The surface covered by this nanobody ran across several strands of the ribosomal silencing factor RsfS, from an Oscillospiraceae bacterium, and onto the neighbouring loops and helical turns. It mixed aromatic and aliphatic side chains with charges of both signs.

Here is the target: MEDITFENWEQLPSLADADAAELAEAIRYVLDAKRGKDIAVIPVEGRSDITDCFVLSSANSGTHVRALADEVEFRMGQRGVQPLHTDGGDQRDWMVVDFGTVIVHVFNREAREFYHLDKLYAEPKTSAEED

And here is the starting nanobody: QVKLQESGGGLVQPGGSLRLSCASSVPTSDFIEMGWYRQAPGKQRELVAGINDEERTKYADSVKGRFTISRDDAKNTVFLQMNSLTTEDTAVYYCNALRFYYLRLINYWGQGTQVTVSS

Modelled complex:
């Protein structure tokens, strides 16, 4: 049995045709390996028209937010997956990496509270009537 | 298409005041944050002040107590009142707006307005 490590990362199967669960697990691994904290994988298939899964990670600084987002993009690119969009940047402690079926959010506590991020991800809506 | 237009920059003596305005071509209530950044020659752009959609504010340490950000959604405008200016405040000031829409973070930037504090 081969363990997944960055030493063998490029030899692992391509993720170009992976489903949301496979993508999310690979992303979770990258975030964990780069010391992302409070990593959550939140499946939303059937509850959202926009994506199938969120992957959330906390970071300890604005520099760490950028490092996590950059590492995810780099490592997923090595496995054949490019983001559709990357949003955020150096002016914010919050970045979004959109892979289509999986959307990754990286932020620190100040951004999480200033931008009301807990409302967005705490419980995915199961009913449109609440609006 | 979103456009931000800054105004109110200019030349002012140390100790003086200026008020910057940033008008938006779309409702400012659509943004989760509006704010001001500045960039002095040879330096990186830095946050000056931000205001969220509930009027909670944040400030760079260097401007706290001297600068005040406010918003007027009826006029689709954000303001920066700058008091007790020093030569270290000389920079191009950029209006910024952040929209969270359809799981995207979208930044909008104005073209900038020059503020020069000089004797």
């Amino acid at each position: 049995m081969e363990d997944i490590t960055f030493e063998n990362w490029e030899q692992l199967p391509s993720l170009a045709d992976a489903d949301a669960a496979e993508l999310a697990e690979a992303i979770r691994y990258v975030l964990d390996a780069k010391r992302g904290k409070d990593i959550a994988v939140i499946p939303v298939e059937g509850r959202s028209d926009i994506t199938d899964c969120f992957v959330l990670s906390s970071a300890n600084s604005g520099t760490h937010v950028r490092a996590l987002a950059d590492e995810v993009e780099f490592r997923m690119g090595q496995r054949g997956v490019q983001p559709l969009h990357t949003d955020g940047g150096d002016q914010r402690d919050w970045m979004v990496v959109d892979f289509g079926t999986v959307i990754v959010h990286v932020f620190n506590r100040e951004a999480r509270e200033f931008y009301h991020l807990d409302k967005l991800y705490a419980e995915p809506k199961t009913s449109a009537e609440e609006d | 298409q979103v456009k931000l237009q800054e105004s109110g920059g200019g030349l002012v003596q140390p100790g003086g005041s200026l008020r910057l305005s940033c008008a938006s071509s779309v409702p400012t209530s659509d943004f989760i944050e509006m704010g001001w950044y500045r960039q002095a020659p040879g330096k990186q752009r830095e946050l000056v002040a931000g205001i969220n959609d509930e009027e909670r504010t944040k400030y760079a340490d260097s401007v706290k107590g001297r600068f005040t950000i406010s918003r007027d959604d009826a006029k689709n405008t954000v303001f920066l009142q700058m008091n007790s200016l020093t030569t270290e405040d000389t920079a191009v000031y950029y209006c910024n707006a952040l929209r969270f829409y359809y799981l995207r973070l979208i930044n909008y930037w104005g073209q900038g307005t020059q503020v020069t504090v000089s004797s």

All the structures and binding outcomes we will follow were computed, not measured.

At the start, the binder's CDR1 and CDR2 gathered around target F114 and Y115, while CDR3 stretched from target R92 across W94 to D87 and I50. Each round made one or two swaps in the baseline, the best design so far, and was judged against it.

## Round 1: E54Q and N96G

Together, E54Q in CDR2 and N96G in CDR3 were predicted to destabilize the complex. Binder E54 had rested against target H116, and N96 had hydrogen-bonded to target R92. Glycine has no side chain to make that bond, but the variant could not be placed reliably, and neither swap can be blamed alone.

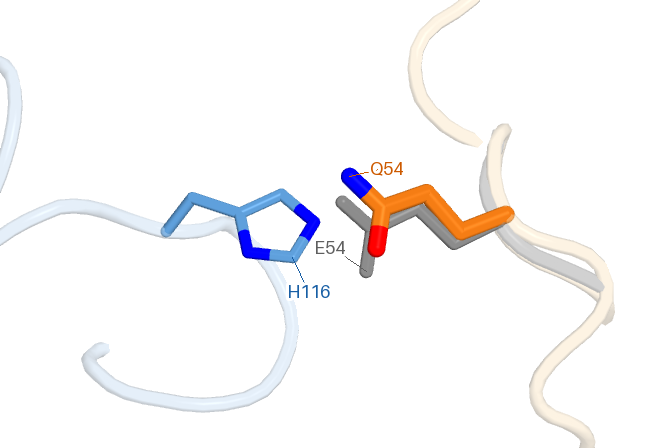
E54Q laid onto the baseline pose near target H116, with the old side chain gray, the new one orange and the target blue. Here and below, any dashes link polar atoms that lie close in one sampled model; the text follows the consensus of the predictions, so the two can differ.

## Round 2: R104Y

The CDR3 swap R104Y was predicted to destabilize the complex. The arginine had made a hydrogen bond to target H85 and a salt bridge to target D87. The tyrosine's contacts were uncertain, but losing a positive charge beside an aspartate is a plausible cost.

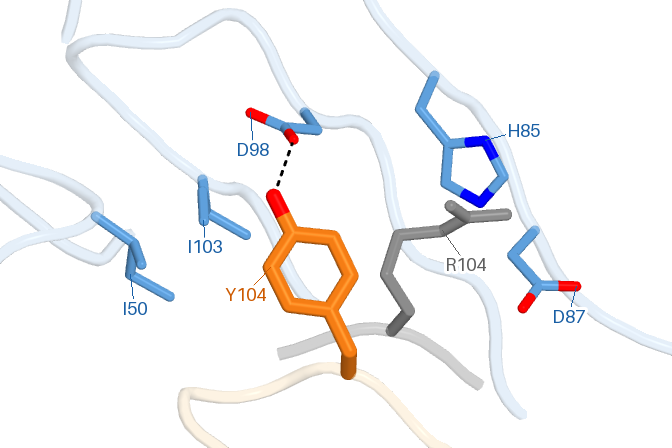
R104Y among target I50, H85, D87, D98 and I103.

## Round 3: N52E and R104S

Pairing N52E in CDR2 with R104S in CDR3 brought a large predicted destabilization. Binder N52 had hydrogen-bonded to the backbone of target F114, and R104 had paired with target D87. Glutamate lacks asparagine's donor group and serine lacks arginine's charge, so both contacts may have suffered.

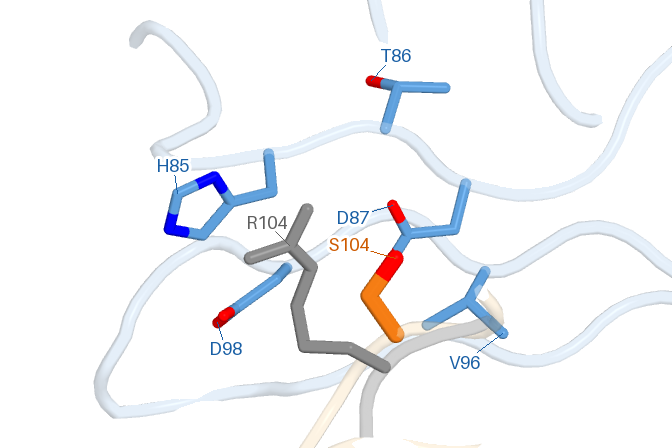
R104S laid onto the baseline pose beside target H85, D87 and D98.

## Round 4: K58M and L105Y

With K58M in CDR2 and L105Y in CDR3, the complex was predicted to be far less stable. Binder K58 had lain against target F114 and hydrogen-bonded to Y115, while binder L105 covered target W94 and V96. No dependable pose emerged. Methionine would lose the lysine's bond, and tyrosine might crowd the leucine's seat.

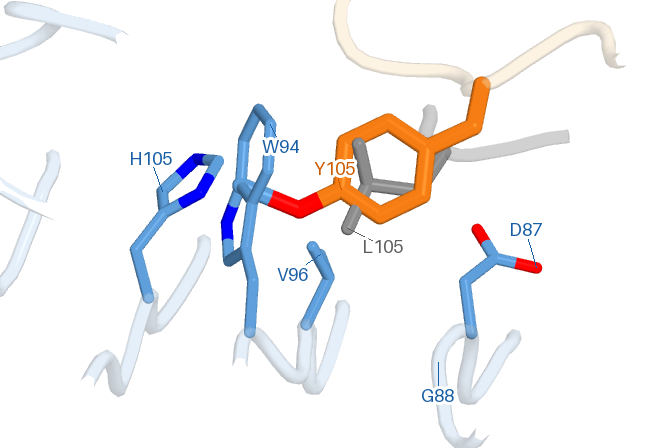
L105Y beside target D87, W94 and V96.

## Round 5: I51F

On its own, I51F in CDR2 was predicted to destabilize the complex severely. The isoleucine had only grazed target F114, so the contacts do not explain the result. Perhaps the larger ring disturbed the nanobody's own packing beneath the loop.

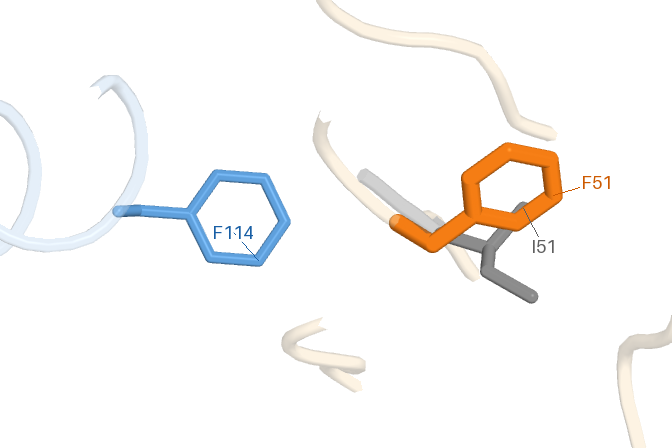
I51F laid onto the baseline pose near target F114.

## Round 6: D53L and K58I

Two CDR2 swaps, D53L and K58I, were predicted to destabilize the complex greatly. Binder D53 had scarcely reached target H116, whereas K58 had engaged target F114 and Y115. Isoleucine cannot supply lysine's hydrogen bond, though with two swaps and no trustworthy pose, the cause stayed open.

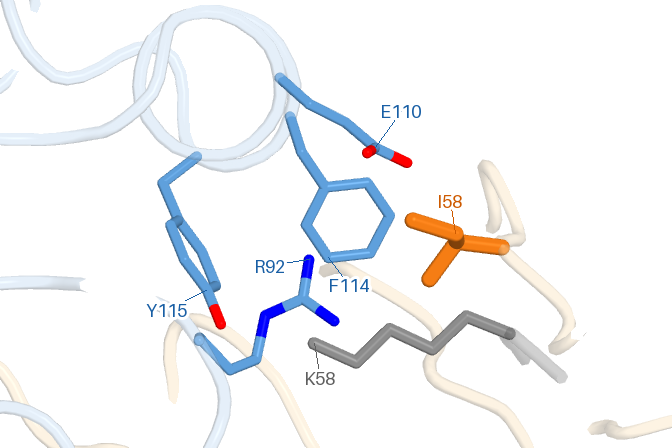
K58I with target R92, E110, F114 and Y115.

## Round 7: I51F and D53S

When I51F was combined with D53S in CDR2, the prediction was a strong destabilization. The original residues had only brushed target F114 and H116, so lost contacts explain little. Since I51F had a large effect alone, it may have been sufficient here.

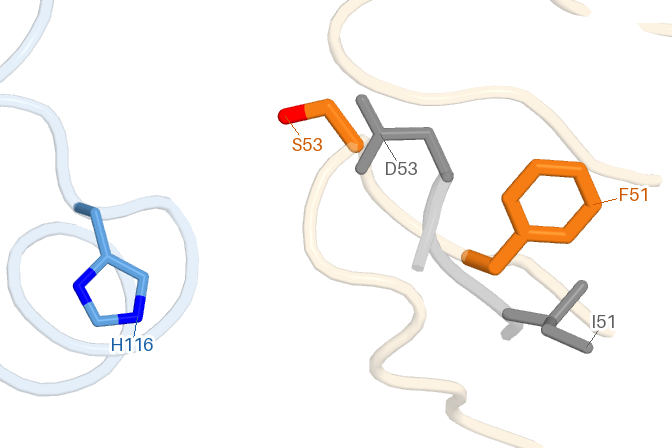
D53S and I51F near target H116.

## Round 8: N96P

N96P, at the base of CDR3, was predicted to destabilize the complex sharply. The asparagine had hydrogen-bonded to target R92. Proline, like the glycine tried earlier, offers no polar side chain for that job, and its ring may also have strained the binder's backbone.

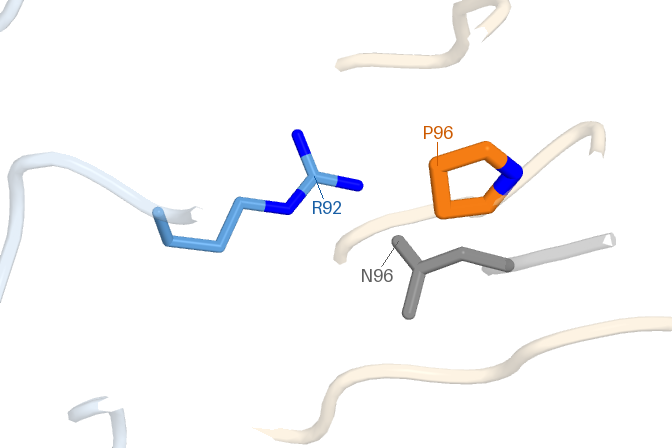
N96P beside target R92.

## Round 9: L98V

Shortening a CDR3 side chain with L98V was predicted to destabilize the complex. The leucine had nestled against target R92 and Y115. Valine is also hydrophobic but may not reach as far, an inference that the uncertain pose could not confirm.

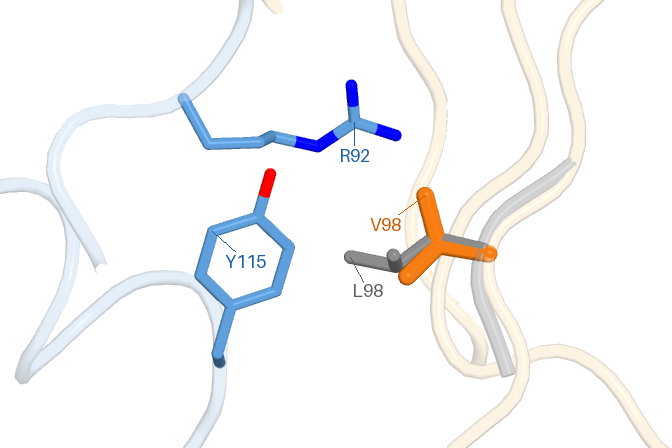
L98V laid onto the baseline pose with target R92 and Y115.

## Round 10: R56H and F100L

Together, R56H in CDR2 and F100L in CDR3 were predicted to stabilize the complex. Binder R56 had leaned on target F114, which the histidine hardly touched. Binder F100 had contacted target W94, H105 and L120, and the leucine kept only W94.

Elsewhere, however, the binder's framework gained contacts: Y37 met target D90 and hydrogen-bonded to its backbone, and L47 met target Q91. The smaller side chains may have let the nanobody settle differently. Neither swap was tested alone, and both entered the baseline.

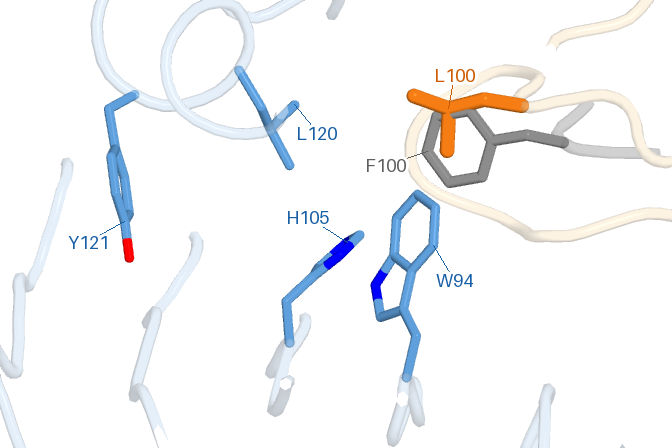
F100L among target W94, H105, L120 and Y121.

## Round 11: E54W

E54W in CDR2 was predicted to leave the complex much less stable. In this baseline the glutamate only skimmed target H116, so there was little contact to lose. A bulky indole may simply have been hard to accommodate at this polar edge.

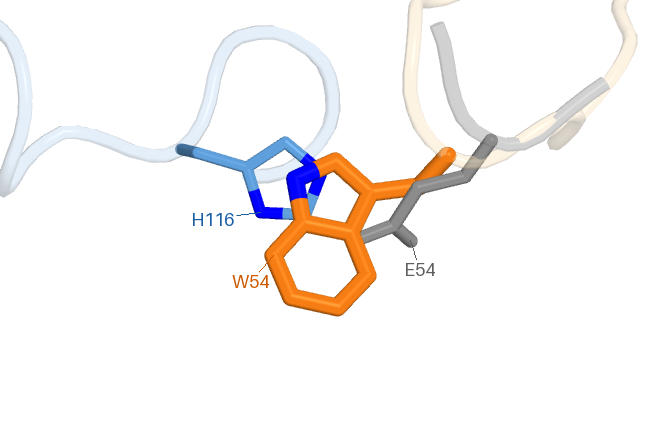
E54W near target H116.

## Round 12: K58T and R104Y

For K58T in CDR2 with R104Y in CDR3, a large destabilization was predicted. Binder K58 had still bonded to target Y115, and R104 had lain against target H85, D87 and D98, forming a salt bridge with D87. The new contacts were unresolved, but removing long, positive side chains plausibly weakened both patches.

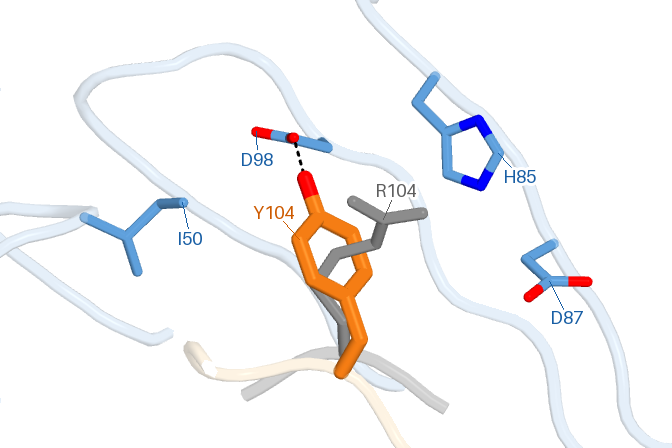
R104Y beside target I50, H85, D87 and D98.

## Round 13: N107V

The CDR3 swap N107V was predicted to destabilize the complex heavily. In the baseline, this asparagine hydrogen-bonded to target R92. Valine has no side-chain oxygen to accept that bond, which suggests that this arginine needed polar partners around it.

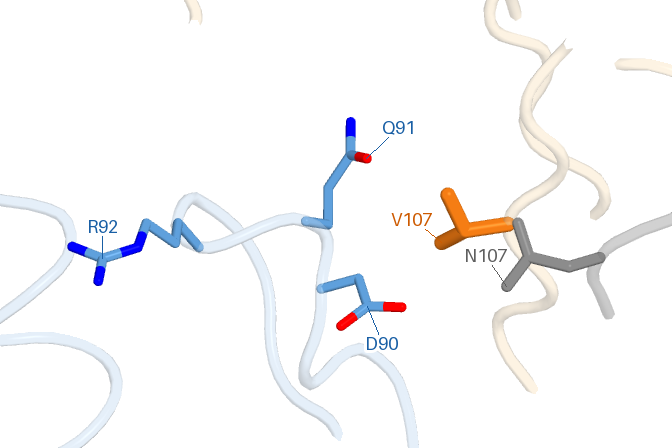
N107V with target D90, Q91 and R92.

## Round 14: Y102R

Y102R in CDR3 was predicted to stabilize the complex greatly. The tyrosine had rested on target I50. Arginine kept that contact and added a salt bridge to target D49, probably because its hydrocarbon stem and charged tip suited a greasy residue next to an acidic one.

Binder E54 also gained a hydrogen bond to target H116, and binder L103 picked up target I50 and A128. The swap was carried forward.

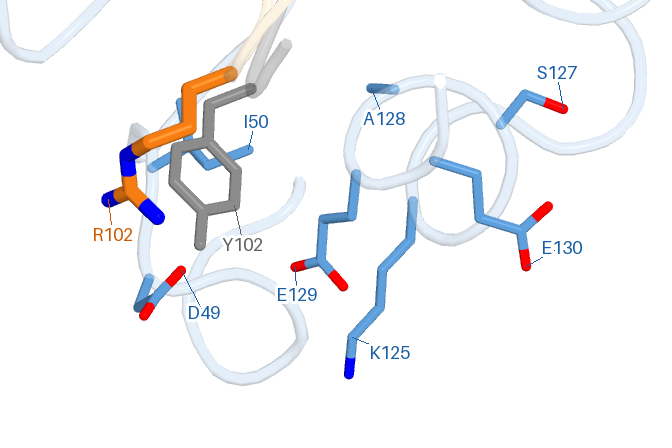
Y102R with target D49, I50 and nearby residues including A128.

## Round 15: H56N and L103A

Combining H56N in CDR2 with L103A in CDR3 was predicted to stabilize the complex. Binder position 56 stayed in glancing contact with target F114. Binder L103 had touched target I50, F54, I103 and A128, with a backbone hydrogen bond to target H105. The alanine sat against just target D98 and I103.

Meanwhile, binder E54 gained a salt bridge to target K119, L98 reached target W94, and L100 reached target L117, while the framework contacts from round 10 disappeared. A shift across the interface may explain the gain, which belongs to the pair. Both swaps joined the baseline.

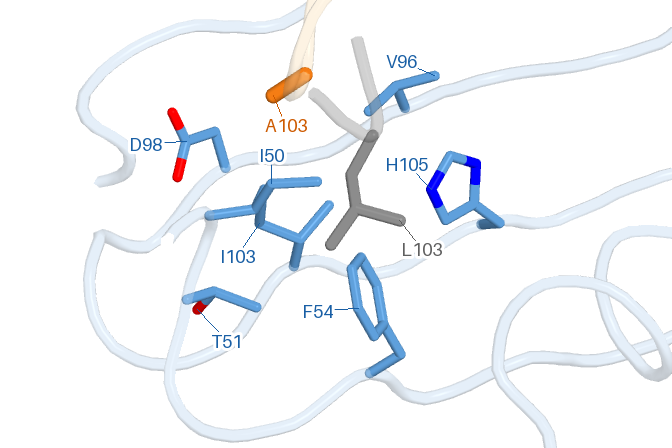
L103A among target I50, F54, D98, I103 and H105.

## Round 16: N52D and A103I

N52D in CDR2 and A103I in CDR3 were predicted to destabilize the complex strongly. Binder N52 had bonded to the backbone of target F114, and A103 had fitted against target D98 and I103. Aspartate lacks the amide donor, and branched isoleucine may have fitted poorly, although leucine had been accommodated earlier. No reliable pose was available to separate these ideas.

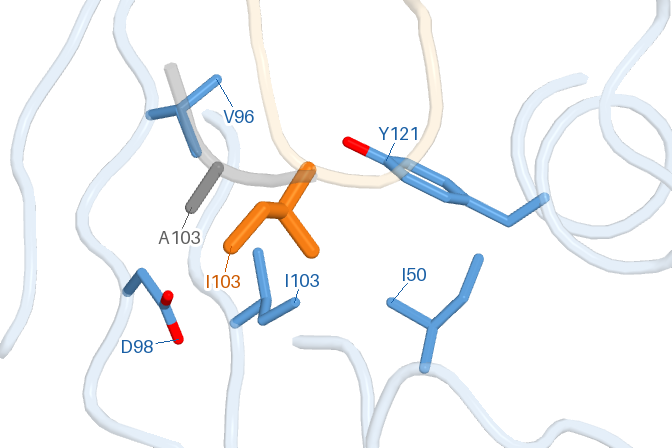
A103I beside target I50, V96, D98, I103 and Y121.

## What this target wants

The best design overall came from round 15. It carried R56N, F100L, Y102R and L103A, and was predicted to form a far more stable complex than the starting nanobody.

Here is its sequence: QVKLQESGGGLVQPGGSLRLSCASSVPTSDFIEMGWYRQAPGKQRELVAGINDEENTKYADSVKGRFTISRDDAKNTVFLQMNSLTTEDTAVYYCNALRLYRARLINYWGQGTQVTVSS

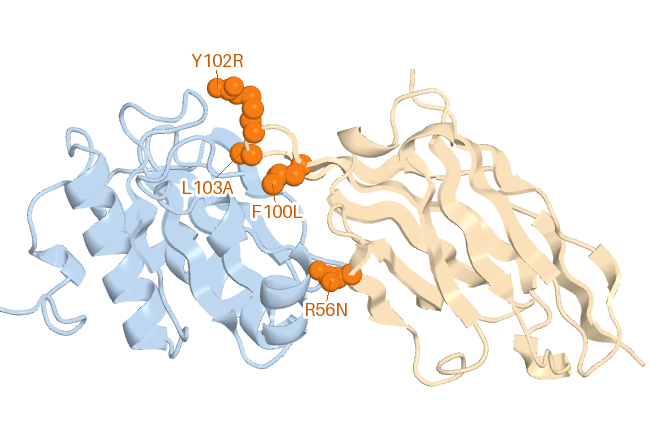
The whole final complex, with the target pale blue, the binder pale orange and the side chains changed from the start as orange spheres.

So what did the predictions favor? Around target R92, they favored polar partners: an acid at binder 33, which was never varied, and asparagines at 96 and 107. At target F114 and Y115, they favored side chains that both pack and hydrogen-bond, namely binder N52 and K58, with E54 nearby to meet target K119.

Over target W94, the preferred design placed leucines at binder 98, 100 and 105, with a small alanine farther along at 103. The clearest single gain was arginine at binder 102, beside target D49 and I50. Arginine was also preferred at binder 104. In the final model, both made hydrogen bonds in place of their earlier salt bridges, R102 to the backbone of target D49 and R104 to target H85.

The predictions argued against bulky aromatics at binder 51 and 54, a shorter side chain at 98, and stripping the polar groups from 96 or 107 or the charge from 104. Changes at binder 52, 58 and 105 were also disfavored, though that evidence came only from paired swaps.